User: The target is a MarR family transcriptional regulator from Denitratisoma.

Target sequence: MLFANLKRIREFERKNLPFMTSLEDREILLTIGYAQEQGHPVCFKNLTLSMDNLKRFGLGSAATIRRRVMRLIARGALEKYPADHDGRIVYLVLSEKSQRLFARYSGVMTSLYWR

Starting nanobody, numbered sequentially along the chain: QVQLQESGGGLVQAGGSLRLSCAASGSINLNNTMGWYRQAPGKEREFVAGINLNVITNYADSVKGRFTISRDNAKNTVYLQMNSLKPEDTAVYYCAVSLRRIPFSDFSRADEYDYWGQGTQVTVSS

Co-folded model of the target and the binder:
């Protein structure tokens, strides 16, 4: 039952979360989403410092991570959110589309493992 | 779709403090803007404070330095800590939420908010 459930989860991700096609993009999205949920959203100008855990997981250089973030923005998975008039503070957020899709993922996890 | 319930209002002496809470239920996501408005008798509803991403805040000039807005994403709840209360703060306080991400400079525009609570009375006596 465990590995059958894990396979169903991966099939759901492939079908319904097209921006989750790579492990690196998945980890970036989860890191940004978690930081946002914890009330400490990732700042775009400080991306390398905010993404230190991704570097520890071997997900690439700061330049590589930044390129992946820019592609995720272009795909509509992430958005920039300016927080001041001068654009000195810009946060990275999950798009509304991404949050709806992740909410469905949470529902699938609950239905497979109950609780 | 979204239901908002304010609590924490009441009667307090000038110089005192109150903390308002607003619990949201329904379809809320992390990008929603939440805000507090107030309406005194015979006056128009006015902006008090707004918040997005827990760190992006805006305040009406009349409450800056005295009021603090905050948000608990796990509880889908926004708070308004009101300190150094004055009789002029007497009003019905309303919670509001926008289902869209809005620019922080627009937090004070009431027409950007999609859902409103029923309000809670705050009365500040001298």
């Amino acid at each position: 039952m465990l590995f059958a459930n894990l396979k169903r989860i991966r099939e759901f991700e492939r079908k319904n979360l097209p921006f989750m096609t790579s492990l690196e993009d998945r980890e970036i999205l989860l890191t940004i989403g978690y930081a946002q949920e914890q009330g400490h959203p990732v700042c775009f100008k400080n991306l390398t410092l905010s993404m230190d855990n991704l570097k520890r997981f071997g997900l690439g250089s700061a330049a590589t991570i930044r390129r992946r973030v820019m592609r995720l923005i272009a795909r509509g998975a992430l958005e920039k959110y300016p927080a001041d008039h001068d654009g000195r503070i810009v946060y990275l957020v999950l798009s509304e589309k991404s949050q709806r899709l992740f909410a469905r993922y949470s529902g699938v996890m609950t239905s497979l493992y109950w609780r | 779709q979204v239901q908002l319930q304010e609590s924490g209002g009441g009667l307090v002496q000038a110089g005192g403090s109150l903390r308002l809470s607003c619990a949201a239920s329904g379809s809320i996501n992390l990008n929603n803007t939440m805000g507090w408005y107030r309406q005194a008798p015979g006056k128009e509803r006015e902006f008090v404070a707004g918040i997005n991403l827990n760190v992006i805040t805006n305040y009406a000039d009349s409450v800056k330095g005295r009021f603090t807005i905050s948000r608990d994403n796990a509880k889908n709840t926004v708070y308004l800590q009101m300190n150094s209360l004055k009789p002029e703060d007497t009003a019905v306080y309303y919670c509001a939420v926008s289902l869209r991400r809005i620019p922080f400079s627009d937090f004070s525009r009431a027409d950007e908010y999609d859902y409103w609570g029923q309000g809670t009375q705050v009365t500040v006596s001298s």

Reply: All structures and outcomes here are computed predictions, and nothing about binding has been measured.

User: What happens with leucine in place of Asn54, in the binder's CDR2?

Reply: The mutant ranks far lower than the starting design, which remains the working design. Asn54 rests against Gly39 in a target loop, whereas with leucine the model cannot place the binder reliably. That small contact does not explain so large a drop.

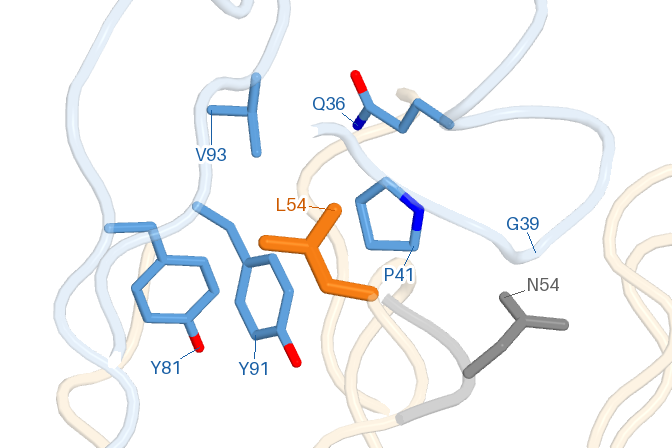
Leucine in place of Asn54, overlaid on the earlier pose near target Gly39 and Pro41, with the old side chain gray, the new one orange and target residues blue. These views use one predicted model apiece and draw its polar contacts as dashes; the text counts only contacts that most of the models share.

User: And serine in place of its neighbor, Leu53?

Reply: This is predicted to be strongly deleterious. Leu53 nestles among the target's Gln36, Pro41, Tyr81, Tyr91 and Val93, and the serine mutant has no dependable pose. A small, polar side chain probably cannot fill this largely hydrophobic patch.

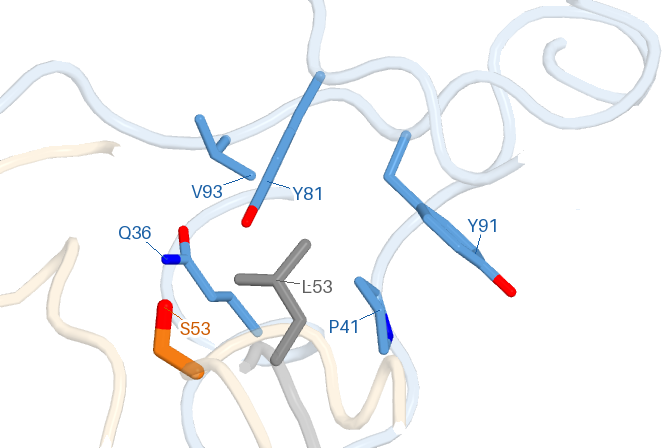
Serine in place of Leu53, overlaid on the earlier pose with target Gln36, Pro41, Tyr81, Tyr91 and Val93.

User: In CDR3, what about valine in place of Ile102?

Reply: The prediction is neutral, so isoleucine stays. Either residue hydrogen-bonds to target Tyr81 through its own backbone, an interaction that should not need isoleucine's extra carbon.

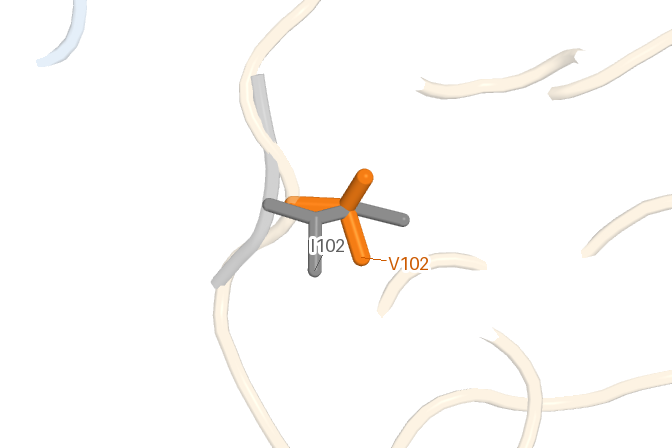
Valine in place of Ile102, with no target residue near enough to draw.

User: Back in CDR2, how does serine in place of Asn54 fare?

Reply: It ranks much lower. The asparagine's contact with target Gly39 gives way to an uncertain placement of the whole binder. Both a small polar residue and a hydrophobic one upset the starting design here, for reasons the contacts leave unclear.

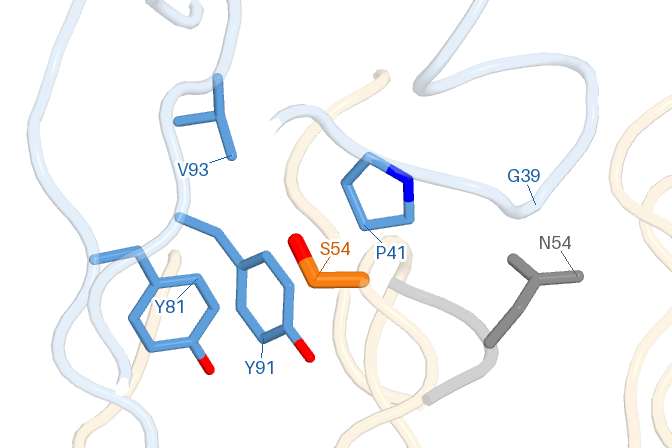
Serine in place of Asn54, overlaid on the earlier pose near target Gly39, Pro41 and Tyr91.

User: What does phenylalanine in place of Asn52, also in CDR2, do?

Reply: This mutant ranks higher and becomes the working design. Asn52 both touches and hydrogen-bonds to Tyr81, on a target strand. Phenylalanine gives up the bond but keeps the packing, and an aromatic ring plausibly suits the tyrosine better.

The rest of CDR2 also engages the target loop more closely: Leu53 reaches Gly39, Asn54 forms a backbone-to-backbone hydrogen bond with Gly39, and Val55 meets His40. In exchange, CDR1 loses Leu30's contact with target Gln36, Leu30's backbone bond to Gln99, and Asn31's bond to the backbone of Leu94.

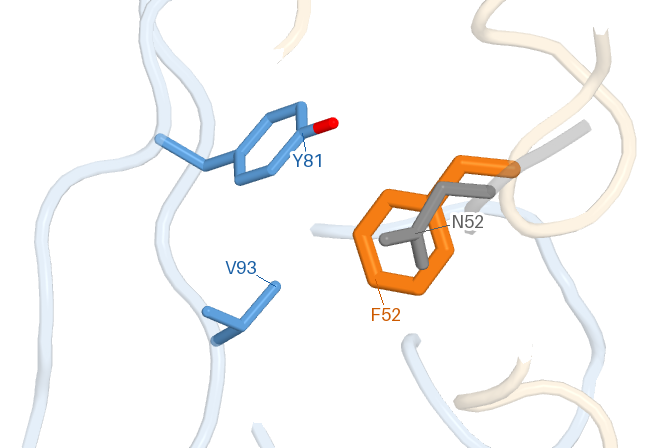
Phenylalanine in place of Asn52, with target Tyr81 and Val93.

User: With Phe52 carried forward, what about glycine in place of Arg101 in CDR3?

Reply: The replacement is predicted to be highly deleterious. Arg101 forms a salt bridge with target Glu79, lies against Tyr81 and Val93, and hydrogen-bonds to the backbone of Leu94. Glycine holds no lasting contact. The binder's Leu30 picks up packing against Gln36 and Gln99, apparently too little to offset losing a long, charged side chain.

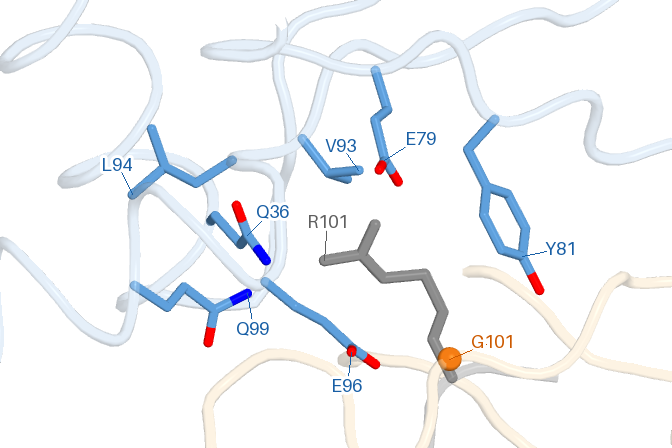
Glycine in place of Arg101, with target Glu79, Tyr81, Val93 and Leu94.

User: How about phenylalanine in place of Asn31 in CDR1?

Reply: That ranks below the working design. Asn31 hydrogen-bonds to Gln36 and Gln99, both on target helices, while phenylalanine only leans against them. These glutamines seem to prefer a neutral hydrogen-bonding partner to a nonpolar ring.

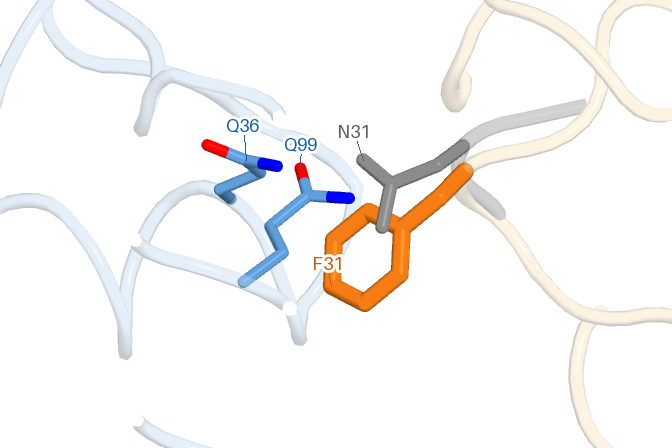
Phenylalanine in place of Asn31, with target Gln36 and Gln99.

User: And arginine in place of Pro103 in CDR3?

Reply: The ranking is essentially unchanged, and proline stays. Both residues only graze target Tyr81, so the added charge finds no partner. The binder's Asn31 loses its bond to Gln36, with no evident cost in this mutant.

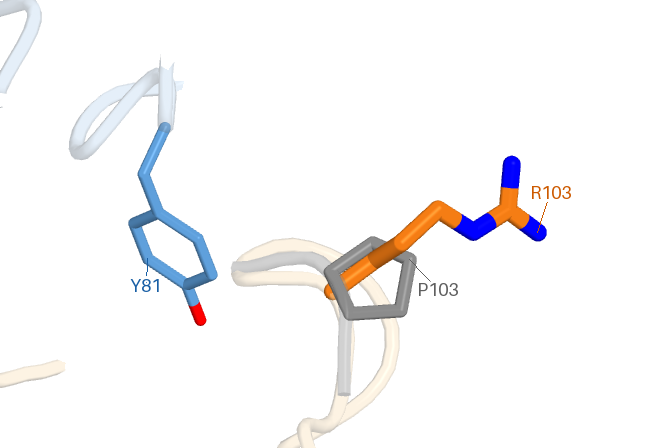
Arginine in place of Pro103, with target Tyr81.

User: What does valine in place of Ile102 do now that Phe52 is present?

Reply: It is again predicted to be neutral and is not adopted. The backbone hydrogen bond to target Tyr81 survives the shorter side chain.

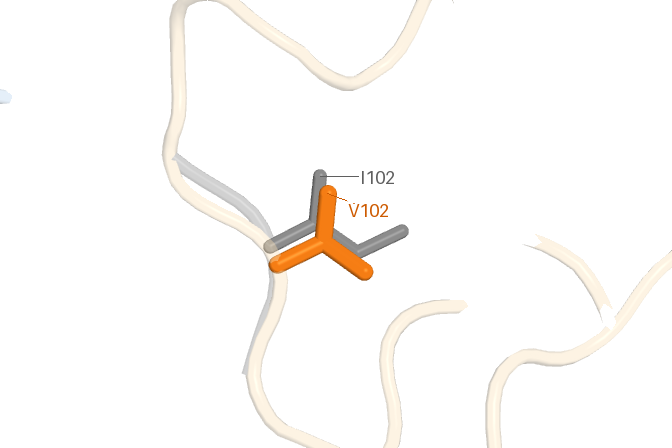
Valine in place of Ile102, without any target residue in drawing range.

User: What about proline in place of Val55 in CDR2?

Reply: The mutant ranks lower. Val55 sits against the target's His40, Pro41 and Tyr91, and proline keeps Pro41 and Tyr91 but misses His40. Elsewhere, Asn54 no longer packs against Gly39, and Asn31 loses its bond to Gln36. Proline's rigid ring may fit this loop less well than valine's branched side chain.

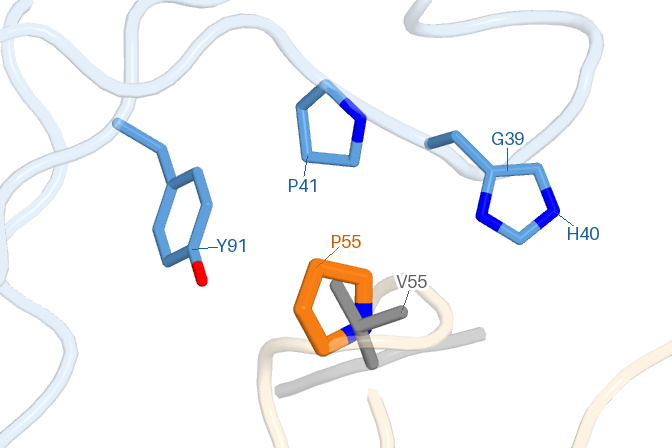
Proline in place of Val55, with target Gly39, His40, Pro41 and Tyr91.

User: And glycine in place of Val55?

Reply: A strongly deleterious effect is predicted. The binder adopts a different pose, in which position 55 leaves His40, Pro41 and Tyr91 and merely brushes the target's Gln36, Glu37 and Gln99. Together with the milder proline result, this suggests that nonpolar bulk here helps seat CDR2.

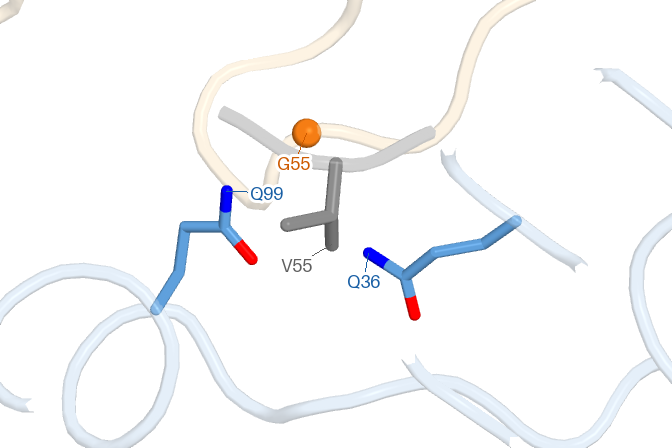
Glycine in place of Val55, with the old binder overlaid on the new pose near target Gln36 and Gln99.

User: How does alanine in place of Leu53 compare?

Reply: It ranks lower than the working design. Leu53 now touches target Gln36, Gly39 and Pro41, and alanine falls short of Gln36. The binder's Phe52 gains contact with Val93, but Val55 loses Pro41. As with serine, shortening this side chain probably leaves the patch underfilled.

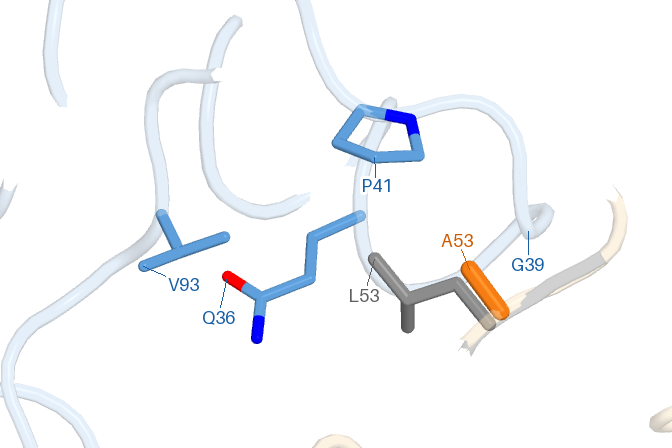
Alanine in place of Leu53, with target Gln36, Gly39, Pro41 and Val93.

User: What happens with glycine in place of Phe104 in CDR3?

Reply: The ranking falls sharply. Phe104 covers the target's Tyr81, Ala83, Asp84 and His85, and its backbone hydrogen-bonds to Tyr81. Glycine just skims Tyr81 and Pro82. Although the binder's Ser105 gains a bond to the backbone of Pro82, Leu53 loses contact with Gly39, Val55 with His40, and Arg101 with Val93. The ring therefore appears to steady the interface well beyond its own patch.

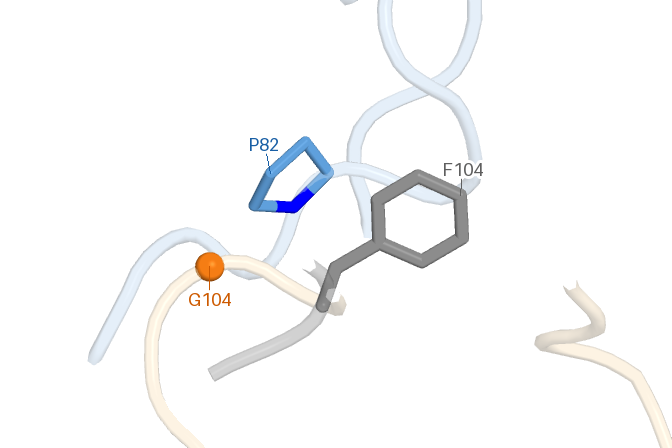
Glycine in place of Phe104, with the old binder overlaid on the new pose near target Pro82.

User: And lysine in place of Arg101?

Reply: This is predicted to be neutral, so arginine is retained. Lysine preserves the salt bridge to target Glu79 and the packing against Tyr81 and Val93, though not the bond to Leu94's backbone. In CDR1, Leu30 gains contact with Gln99 and Asn31 loses its bond to Gln36. Length and positive charge seem to be what matter.

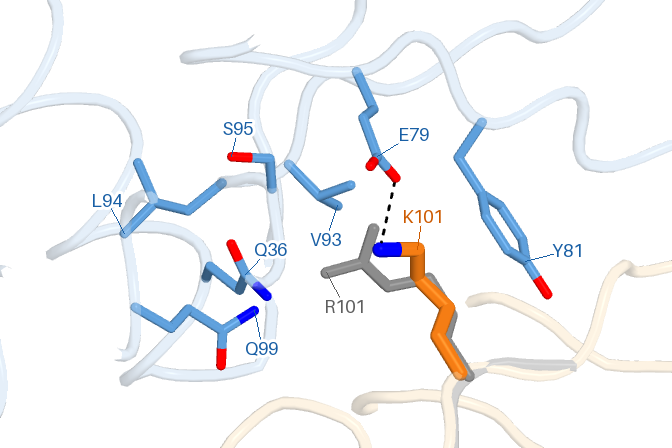
Lysine in place of Arg101, with target Glu79, Tyr81, Val93 and Leu94.

User: What does leucine in place of Asn54 do alongside Phe52?

Reply: Here it is predicted to be beneficial, and the mutant becomes the working design. Like the asparagine, leucine packs against target Gly39 and His40 and makes the backbone-to-backbone bond with Gly39, so the contacts alone do not explain the gain.

The same replacement ranks far lower in the starting design, which differs only at position 52. One possible reading is that Phe52 seats CDR2 against the target loop, where a nonpolar side chain can then pay off.

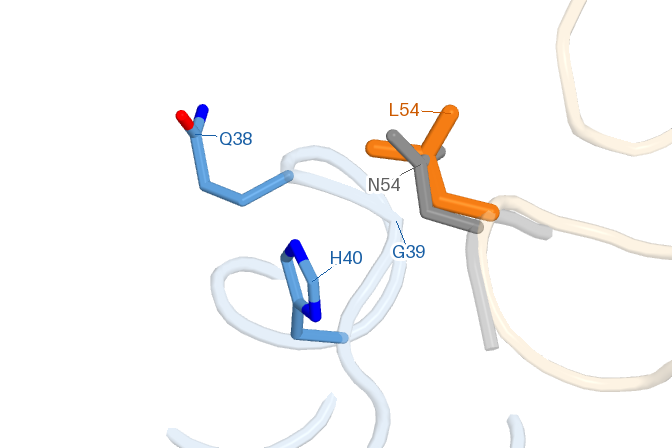
Leucine in place of Asn54, with target Gln38, Gly39 and His40.

User: With Phe52 and Leu54 both kept, what about glutamate in place of Asn31?

Reply: That mutant ranks far lower. Asn31 hydrogen-bonds to target Gln36, but glutamate finds no stable partner. The pose shifts, and the binder's Phe104 loses contact with His85. Given the phenylalanine result too, a compact, neutral amide seems to suit this spot better than a longer acid or a ring.

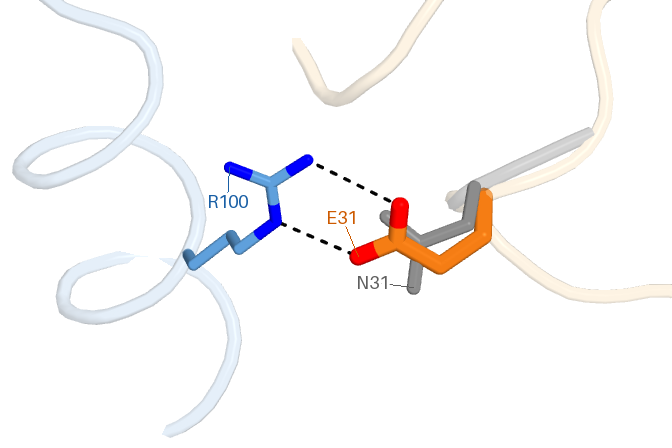
Glutamate in place of Asn31, with the old binder overlaid on the new pose near the target's Arg100.

User: And valine in place of Ile102 on this background?

Reply: Once more it ranks about level, and isoleucine stays. The backbone bond to target Tyr81 is there with either residue.

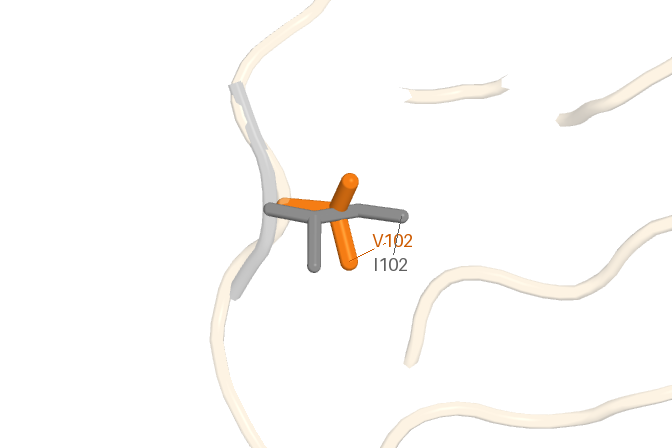
Valine in place of Ile102, with no target residue close enough to show.

User: How does tyrosine in place of Arg101 fare?

Reply: It is predicted to be deleterious. In the working design, Arg101 pairs with target Glu79, packs against Tyr81, Val93 and Glu96, and hydrogen-bonds to Gln99, to Leu94's backbone and, through its own backbone, to Glu96. Tyrosine keeps those hydrogen bonds, adds one to Gln36, and packs along Val93, Ser95, Glu96 and Gln99. However, it loses the salt bridge and the Tyr81 contact. Lysine keeps both and is neutral, which suggests that they outweigh the new contacts.

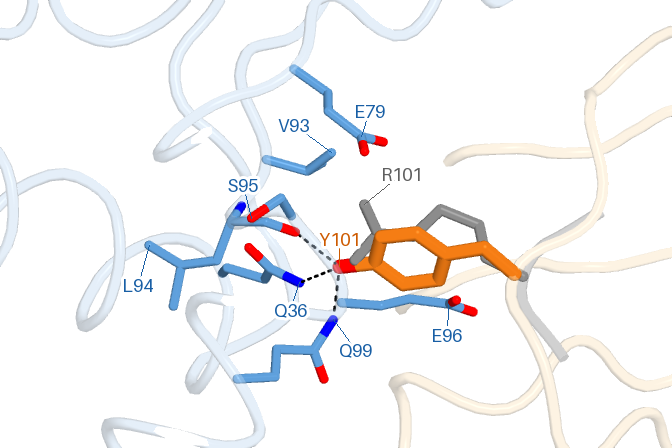
Tyrosine in place of Arg101, with target Gln36, Glu79, Val93, Glu96 and Gln99.

User: Which design is best overall?

Reply: The one with phenylalanine in place of Asn52 and leucine in place of Asn54. It ranks far higher than the starting design, and its interface is predicted with moderate confidence.

Its sequence is: QVQLQESGGGLVQAGGSLRLSCAASGSINLNNTMGWYRQAPGKEREFVAGIFLLVITNYADSVKGRFTISRDNAKNTVYLQMNSLKPEDTAVYYCAVSLRRIPFSDFSRADEYDYWGQGTQVTVSS

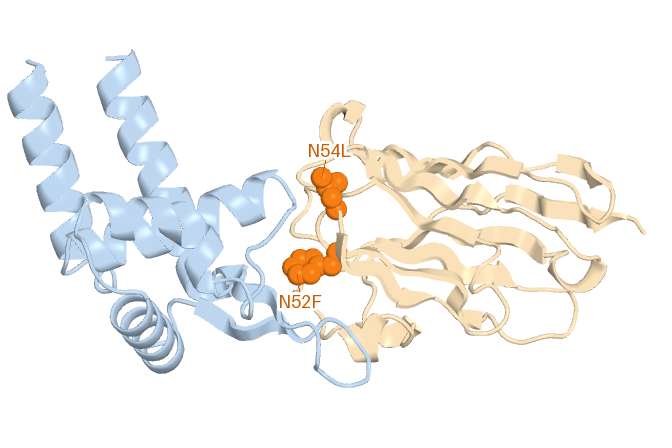
The final complex, with the target pale blue, the binder pale orange and the changed side chains, Phe52 and Leu54, as orange spheres.

User: What does this target want from a binder?

Reply: The predictions favor a nonpolar CDR2 spread over the target's Gly39 to Pro41 loop and the nearby strands. That means phenylalanine at 52 against Tyr81, a full-sized leucine at 53 and valine at 55. Leucine at 54 is favored with Phe52 but not with Asn52. The binder's Ile56 also packs against Tyr81, Ala83 and Tyr91, though it is untested.

In CDR3, they favor arginine or lysine at 101 to pair with target Glu79, and phenylalanine at 104 to cover Tyr81 and Ala83 through His85. Position 102 contributes through its backbone and accepts isoleucine or valine, while 103 tolerates proline or arginine. In CDR1, asparagine at 31 is preferred beside target Gln36.

The replacements to avoid, by these predictions, are glycine at 55, 101 or 104, small residues at 53, proline at 55, tyrosine at 101, phenylalanine or glutamate at 31, and serine at 54, at least alongside Asn52.